Side-chain changes in a minibinder against a PilZ domain-containing protein

The target, a PilZ domain-containing protein from Rhodoblastus acidophilus: MRYERRASIRHKIFDHVEAVIFYGELQIRATIADISNDGLRLVIDESETQPLPPSLEVGTHIEVAVRADDRAMECEVRRIGEGELGLRYFDGVSNARRKALIARIVPSPPADQPISSS

The starting design, a helical minibinder of 65 residues: SNRWAEIFRDLFDAAARRGLELGIPPEEVAAYRRALRAASPREELAREYRRLMERVREVERELAQ

The two are predicted to dock like this:
Amino acid sequence: MRYERRASIRHKIFDHVEAVIFYGELQIRATIADISNDGLRLVIDESETQPLPPSLEVGTHIEVAVRADDRAMECEVRRIGEGELGLRYFDGVSNARRKALIARIVPSPPADQPISSS
Amino acid sequence: SNRWAEIFRDLFDAAARRGLELGIPPEEVAAYRRALRAASPREELAREYRRLMERVREVERELAQ
């Protein structure tokens, strides 16, 4: 049986796109560093002095609400780095929802529309 | 000025828009918005946002039946 592994394209996000991590009663502010159809890489906002709780480890389920997205997404923590979290979407986050989020936050050059943000 | 309030207002607005699309009455959404505007620390803002989010999820589940 031929197994084809296709790495998801990761889109680096240079604009400041904010997100909130919900872990239990805790809210952690972050910025999206990149996004793919499989998940997100978040950079934790250093302006908060609260350290990540020790219980937040690889395999932890969290919710992430991206600013201007219409609802939070369930994610699994796949990697923890210095001030970063690598997240995979939980299976309940549909492919359509994942594509819609990419379309919303990844800039694309419109053919005949002004680029107007801010 | 309060960065958390700005973030939760944007999150709330997106959830409210979705709720209105799903048929949540505008007066109900307005009540959630008043509660959000009265909230001040991060924890209260998060609570009011999650209340609306749970309402939206409830309606989505009902429509999926």

The site was a patch of target strands carrying Val20, Phe22 and Ala65, bordered by Glu18, Gln27, Arg29, Glu63 and a charged loop from Arg67 to Ala72. The binder met it with its first and third helices. All structures and outcomes here were computed, not measured.

For the first mutant, the model indicated that Leu11→Lys + Ala14→Val + Arg57→Val greatly weakened the interface. Leu11 had rested on target Val20 and Ala65, Ala14 on target Asp70, and Arg57 had paired with target Glu63. No reliable pose emerged. Burying lysine's charge was a plausible cause, though the other mutations could have contributed.

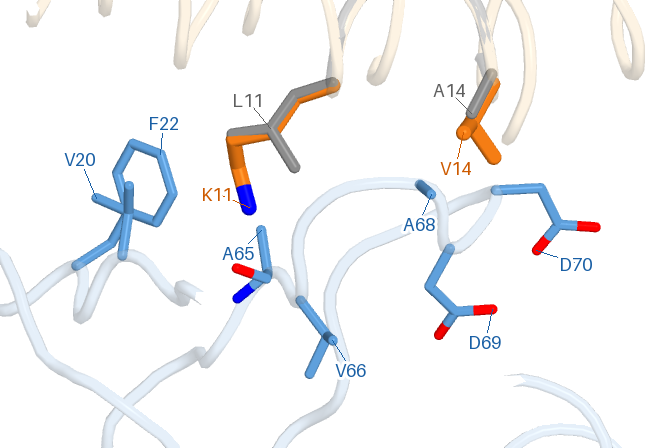
Leu11→Lys and Ala14→Val overlaid on the earlier pose near target Val20, Ala65 and Asp70, with old side chains gray, new ones orange and target residues blue. The close-ups each come from a single predicted structure, whose polar contacts are dashed; the text goes by what most predictions agree on, which may be fewer bonds.

Predicted binding of the Glu6→Asp + Leu11→Lys + Glu60→Gln mutant was severely impaired, again with no dependable pose. Glu6 had only grazed target Arg67, whereas Glu60 had formed a salt bridge with target Arg71. The recurrence of Lys11 suggested that this nonpolar spot disfavored charge, without isolating the effect.

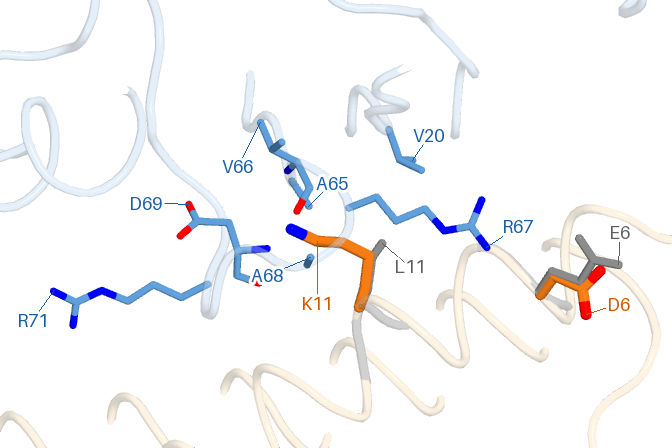
Leu11→Lys and Glu6→Asp overlaid on the earlier pose near target Val20, Ala65 and Arg67.

The binder was next altered by Leu11→Phe + Arg42→Tyr + Glu43→Asn, and its modeled grip loosened. Phe11 kept leucine's partners and also reached target Ala19, Val66 and Arg67. Tyr42 hydrogen-bonded to the backbone of target Gln27 but lacked arginine's salt bridge to target Glu48; position 43 stayed peripheral. Binder Trp4 shifted off target Val20 and Gln27, so the added bulk may have disturbed neighboring packing.

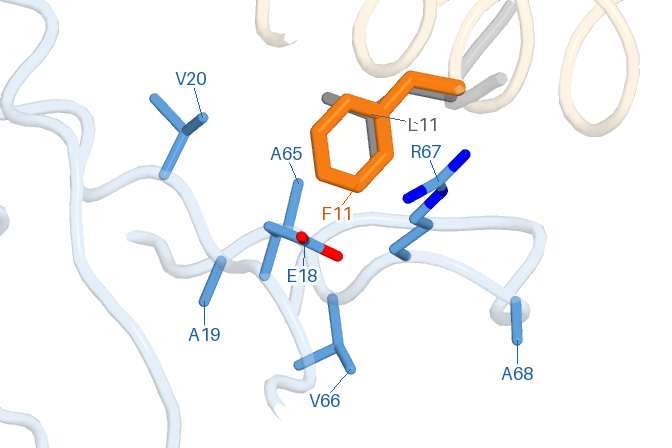
Leu11→Phe beside target Ala19, Val20, Ala65, Val66 and Arg67.

According to the model, Asp10→Glu + Arg50→Trp + Met53→Trp weakened the interface sharply. Asp10 had paired with target Arg67, Arg50 had touched target Phe22 and Glu63, and Met53 had lain against target Arg71. The new rings may have been too large, but the placement was too uncertain to tell.

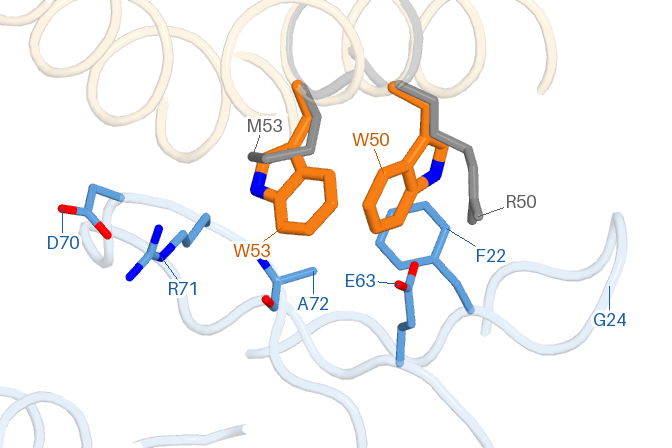
Arg50→Trp and Met53→Trp overlaid on the earlier pose near target Phe22, Glu63 and Arg71.

With Trp4→Arg + Ile7→Arg + Arg50→Tyr, computed binding was badly impaired, and the model could not place the binder with confidence. Trp4 had spanned target Val20 and Gln27 through Arg29, while Ile7 had covered target Glu18 and Arg29. Swapping these hydrophobic groups for positive charges beside a target arginine probably cost packing and added repulsion.

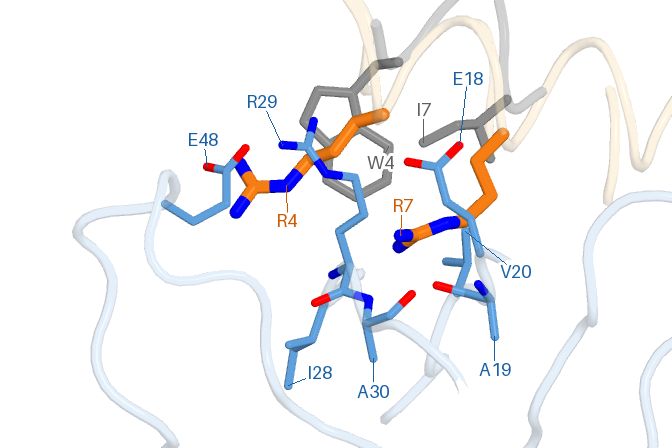
Trp4→Arg and Ile7→Arg overlaid on the earlier pose near target Glu18, Val20 and Arg29.

Arg18→Tyr, made alone, tightened the binder's predicted grip. The binder's arginine had sat close to the like charge of target Arg71. Tyrosine instead lay against target Asp70 and Arg71 and hydrogen-bonded to the latter. Replacing repulsion with a neutral, polar ring likely explained the gain, even though binder Trp4 lost its packing against target Glu48. This became the best design so far.

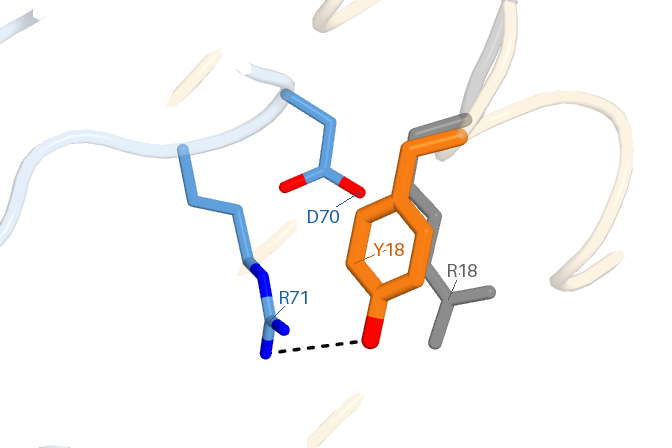
Arg18→Tyr beside target Asp70 and Arg71.

On that background, the model found that Tyr32→Met + Arg50→Lys + Glu54→Arg strengthened the interface. Arg50 had by then been only brushing target Phe22, Gly24 and Glu25; Lys50 settled against Phe22 and hydrogen-bonded to the Gly24 backbone. Positions 32 and 54 had no lasting target contact before or after. Lysine offered the visible explanation but was not tested alone. All three mutations were carried forward in the best design so far.

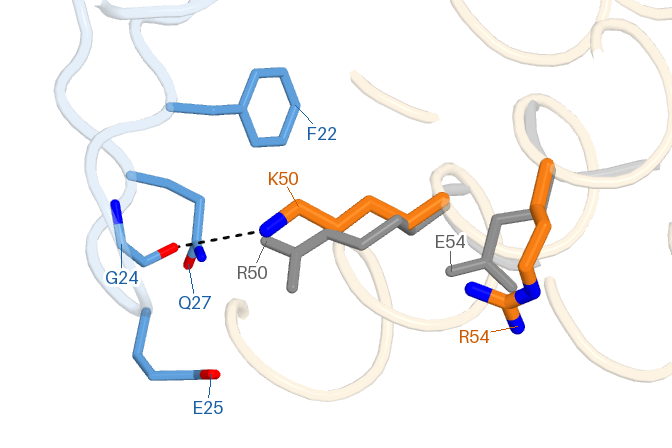
Arg50→Lys and Glu54→Arg with target Phe22, Gly24, Glu25 and Gln27.

Predicted binding of the Arg42→Asn mutant was heavily impaired. Arg42 had lain along target Gln27 and hydrogen-bonded to it, and the shorter replacement yielded no trustworthy pose. On this evidence alone, reach seemed to matter.

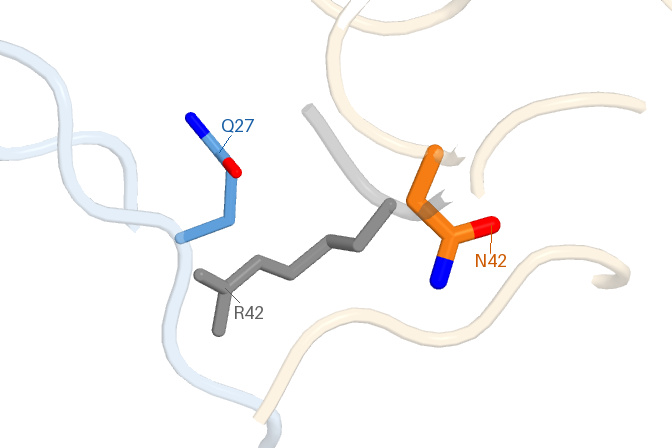
Arg42→Asn overlaid on the earlier pose near target Gln27.

Altering the binder by Ala14→Gly + Arg37→Glu + Arg42→Asn kept its modeled grip about as it was. Asn42 now hydrogen-bonded to target Gln27, Gly14 only skimmed target Asp69 and Asp70, and position 37 remained off the interface. New hydrogen bonds joined the backbones of binder Ala15 and target Asp70, and binder Tyr49 to the backbone of target Ala72. These may have compensated; either way, arginine at 42 was not indispensable. The mutant was not adopted.

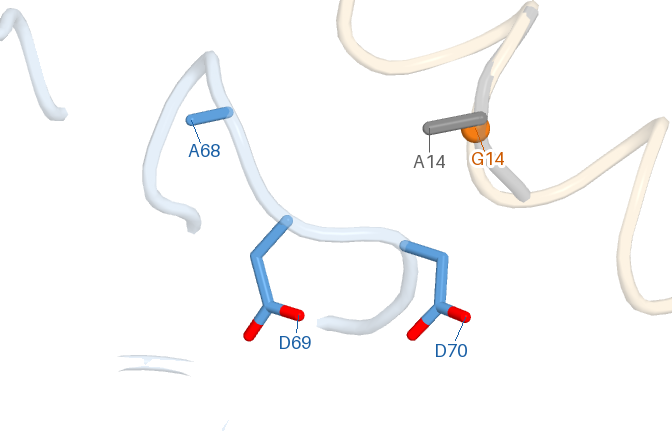
Ala14→Gly beside target Ala68, Asp69 and Asp70.

In the model, Ile7→Leu + Phe8→Leu + Lys50→Arg weakened the interface greatly. Leu7 kept target Glu18 but traded Arg29 for Val20 and Arg67, and binder Asp10 stopped packing against that Arg67. Leu8 still touched target Phe22, though without an aromatic ring. Arg50 retained lysine's contacts and added a salt bridge to target Glu63. Altered packing on the first helix may have outweighed that addition.

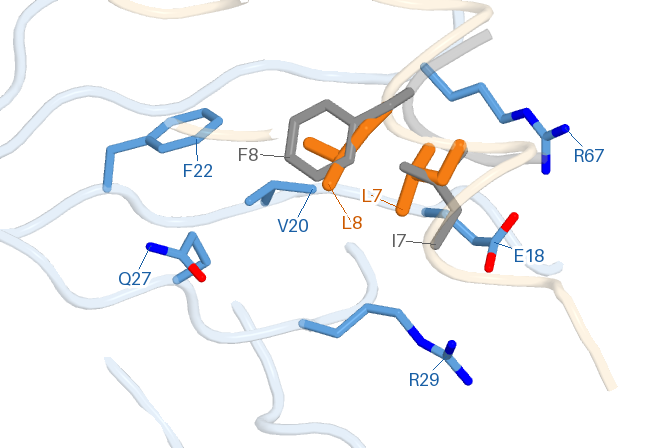
Ile7→Leu and Phe8→Leu among target Glu18, Val20, Phe22, Arg29 and Arg67.

Binding was predicted to be much poorer for Trp4→Phe + Arg42→Gln + Met53→Ile, which had no convincing pose. Trp4 and Arg42 had both leaned on target Gln27, and Met53 on target Arg71. Each replacement had less reach, which might have left gaps, but their effects could not be separated.

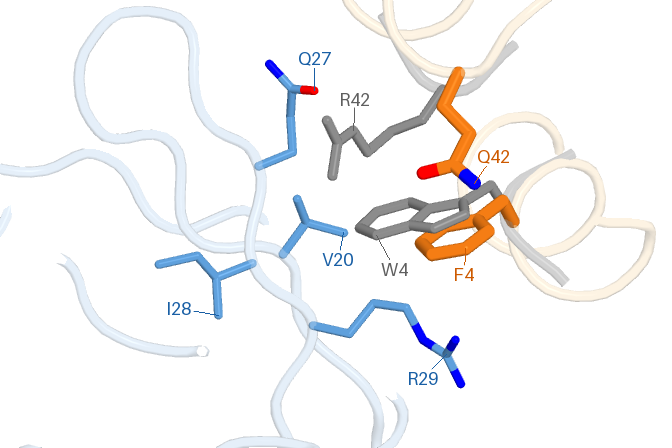
Trp4→Phe and Arg42→Gln overlaid on the earlier pose near target Val20, Gln27, Ile28 and Arg29.

The mutations Asp10→Glu + Arg57→Lys + Glu60→Asp loosened the computed grip drastically and left the pose unresolved. The original residues had formed salt bridges with target Arg67, Glu63 and Arg71, respectively. Every charge was preserved, suggesting that side-chain length and shape also mattered.

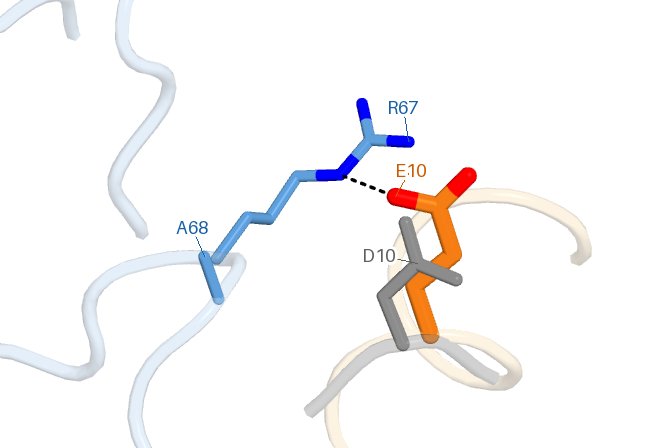
Asp10→Glu beside target Arg67 and Ala68.

Taken alone, Glu60→Asp weakened the modeled interface, though less than the triple mutant had. Aspartate still formed the salt bridge with target Arg71, so the contacts did not explain the loss. The shorter side chain may have made that pairing less comfortable.

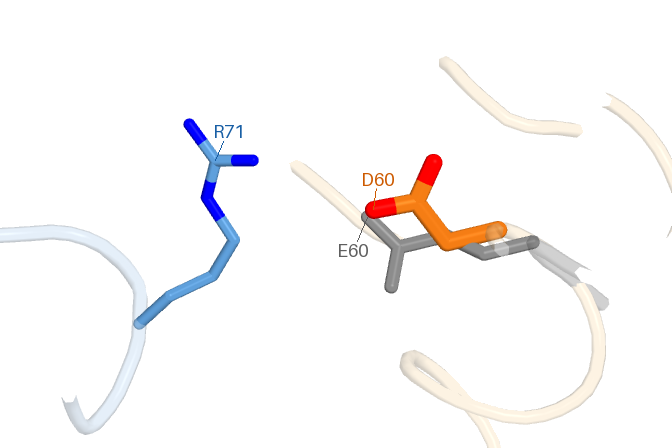
Glu60→Asp beside target Arg71.

For Ile7→Val + Phe8→Met + Arg57→Glu, expected binding was strongly impaired. Val7 touched target Glu18 and Arg67 but no longer Arg29, and Met8 made only glancing contact with target Val20 and Phe22. Glu57 put a like charge beside target Glu63, where there had been a salt bridge. Binder Arg42 gained a salt bridge to target Glu48, but thinner packing and repulsion plausibly dominated.

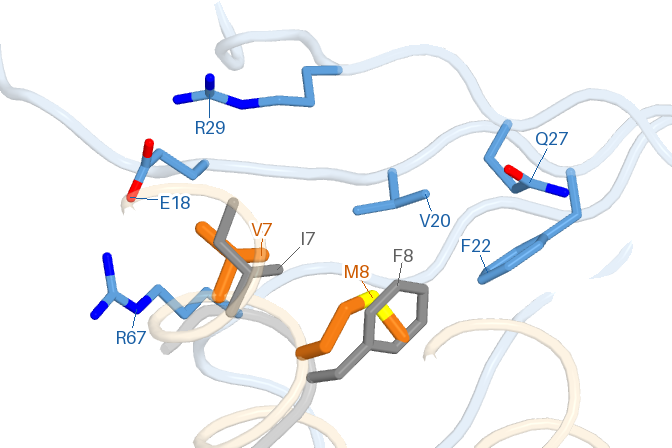
Ile7→Val and Phe8→Met among target Glu18, Val20, Phe22, Arg29 and Arg67.

With Phe8→Met + Ala15→Arg + Tyr49→Val, the binder's predicted hold became far looser, and no credible pose was found. Phe8 and Tyr49 had both pressed on target Phe22, with Tyr49 also covering target Ala65. Removing both rings probably stripped that patch of its partners. Arg15 also added bulk where alanine had just grazed target Asp70.

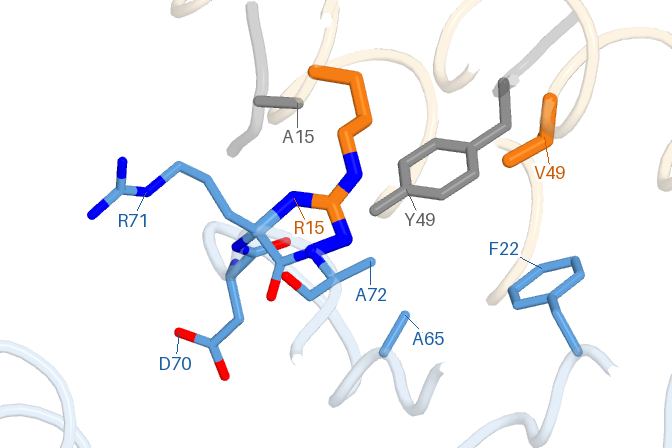
Ala15→Arg and Tyr49→Val overlaid on the earlier pose near target Phe22, Ala65 and Asp70.

By the model's account, Arg3→Lys left the interface essentially intact. Like arginine, lysine formed a salt bridge with target Glu18 and lay against target Arg29, despite the positive charges of that residue and target Arg67. Either long, basic side chain seemed to serve, and Arg3 was retained.

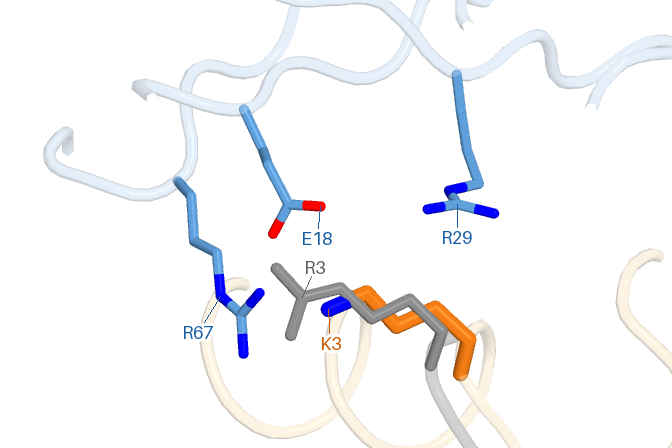
Arg3→Lys beside target Glu18, Arg29 and Arg67.

Computed binding of the Arg3→Met mutant was impaired. Methionine still packed against target Arg29 but could not form the salt bridge with target Glu18, and binder Ile7 lost its contact with that glutamate too. The ion pair was apparently worth more than relief from the nearby like charges.

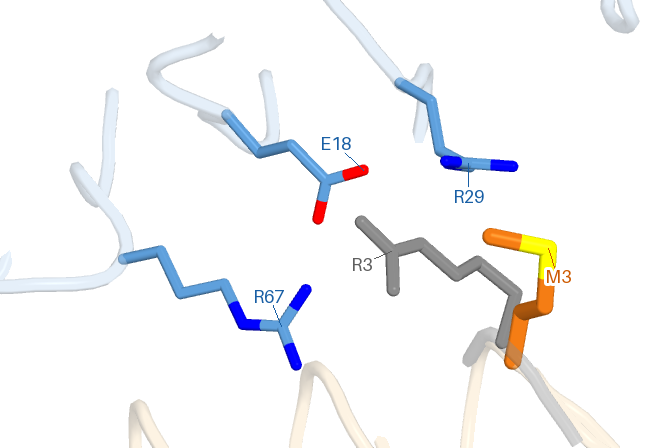
Arg3→Met beside target Glu18, Arg29 and Arg67.

Changing the binder by Arg3→Tyr loosened its modeled grip considerably. Tyrosine touched target Glu18 and Arg29 and hydrogen-bonded to the glutamate, yet this seemed no substitute for a positive charge. The contacts did not show why it fared worse than methionine.

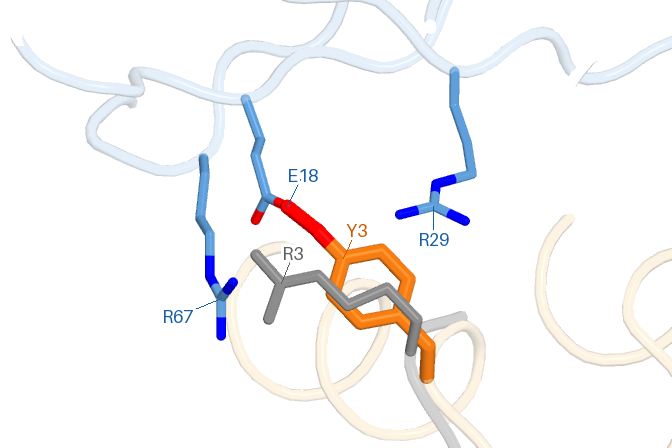
Arg3→Tyr beside target Glu18, Arg29 and Arg67.

The best design overall carried Arg18→Tyr + Tyr32→Met + Arg50→Lys + Glu54→Arg. It was predicted to bind far better than the start, with a confidently modeled interface.

Its sequence: SNRWAEIFRDLFDAAARYGLELGIPPEEVAAMRRALRAASPREELAREYKRLMRRVREVERELAQ

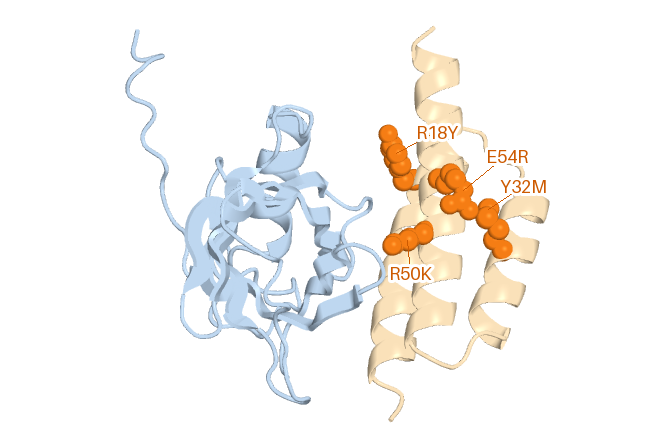
The final complex, with the target pale blue, the binder pale orange and side chains that differ from the start as orange spheres.

The predictions favored a close-fitting hydrophobic center on the binder: Trp4 across target Val20 and Gln27 through Arg29, Ile7 over target Glu18 and Arg29, Leu11 on target Val20 and Ala65, and the rings of Phe8 and Tyr49 against target Phe22. Mutants with charged, smaller or reshaped residues here all fared worse, although each carried several mutations, leaving individual requirements uncertain.

Around that center, the predictions favored matched polar partners. Single mutations supported arginine or lysine at binder position 3 for target Glu18, and both Tyr18 and the longer acid, Glu60, for target Arg71. Evidence was less direct for Asp10 opposite target Arg67, Arg57 opposite target Glu63, Lys50 by target Phe22 and Gly24, and Met53 against target Arg71. Position 42 suited a hydrogen-bonding partner for target Gln27, with arginine the safer choice. The changes to avoid, on these predictions, were charge in the hydrophobic center, loss of the rings around target Phe22, and like charges facing target Arg71 or Glu63. Even swaps that preserved charge or added contacts could come with weaker predicted binding.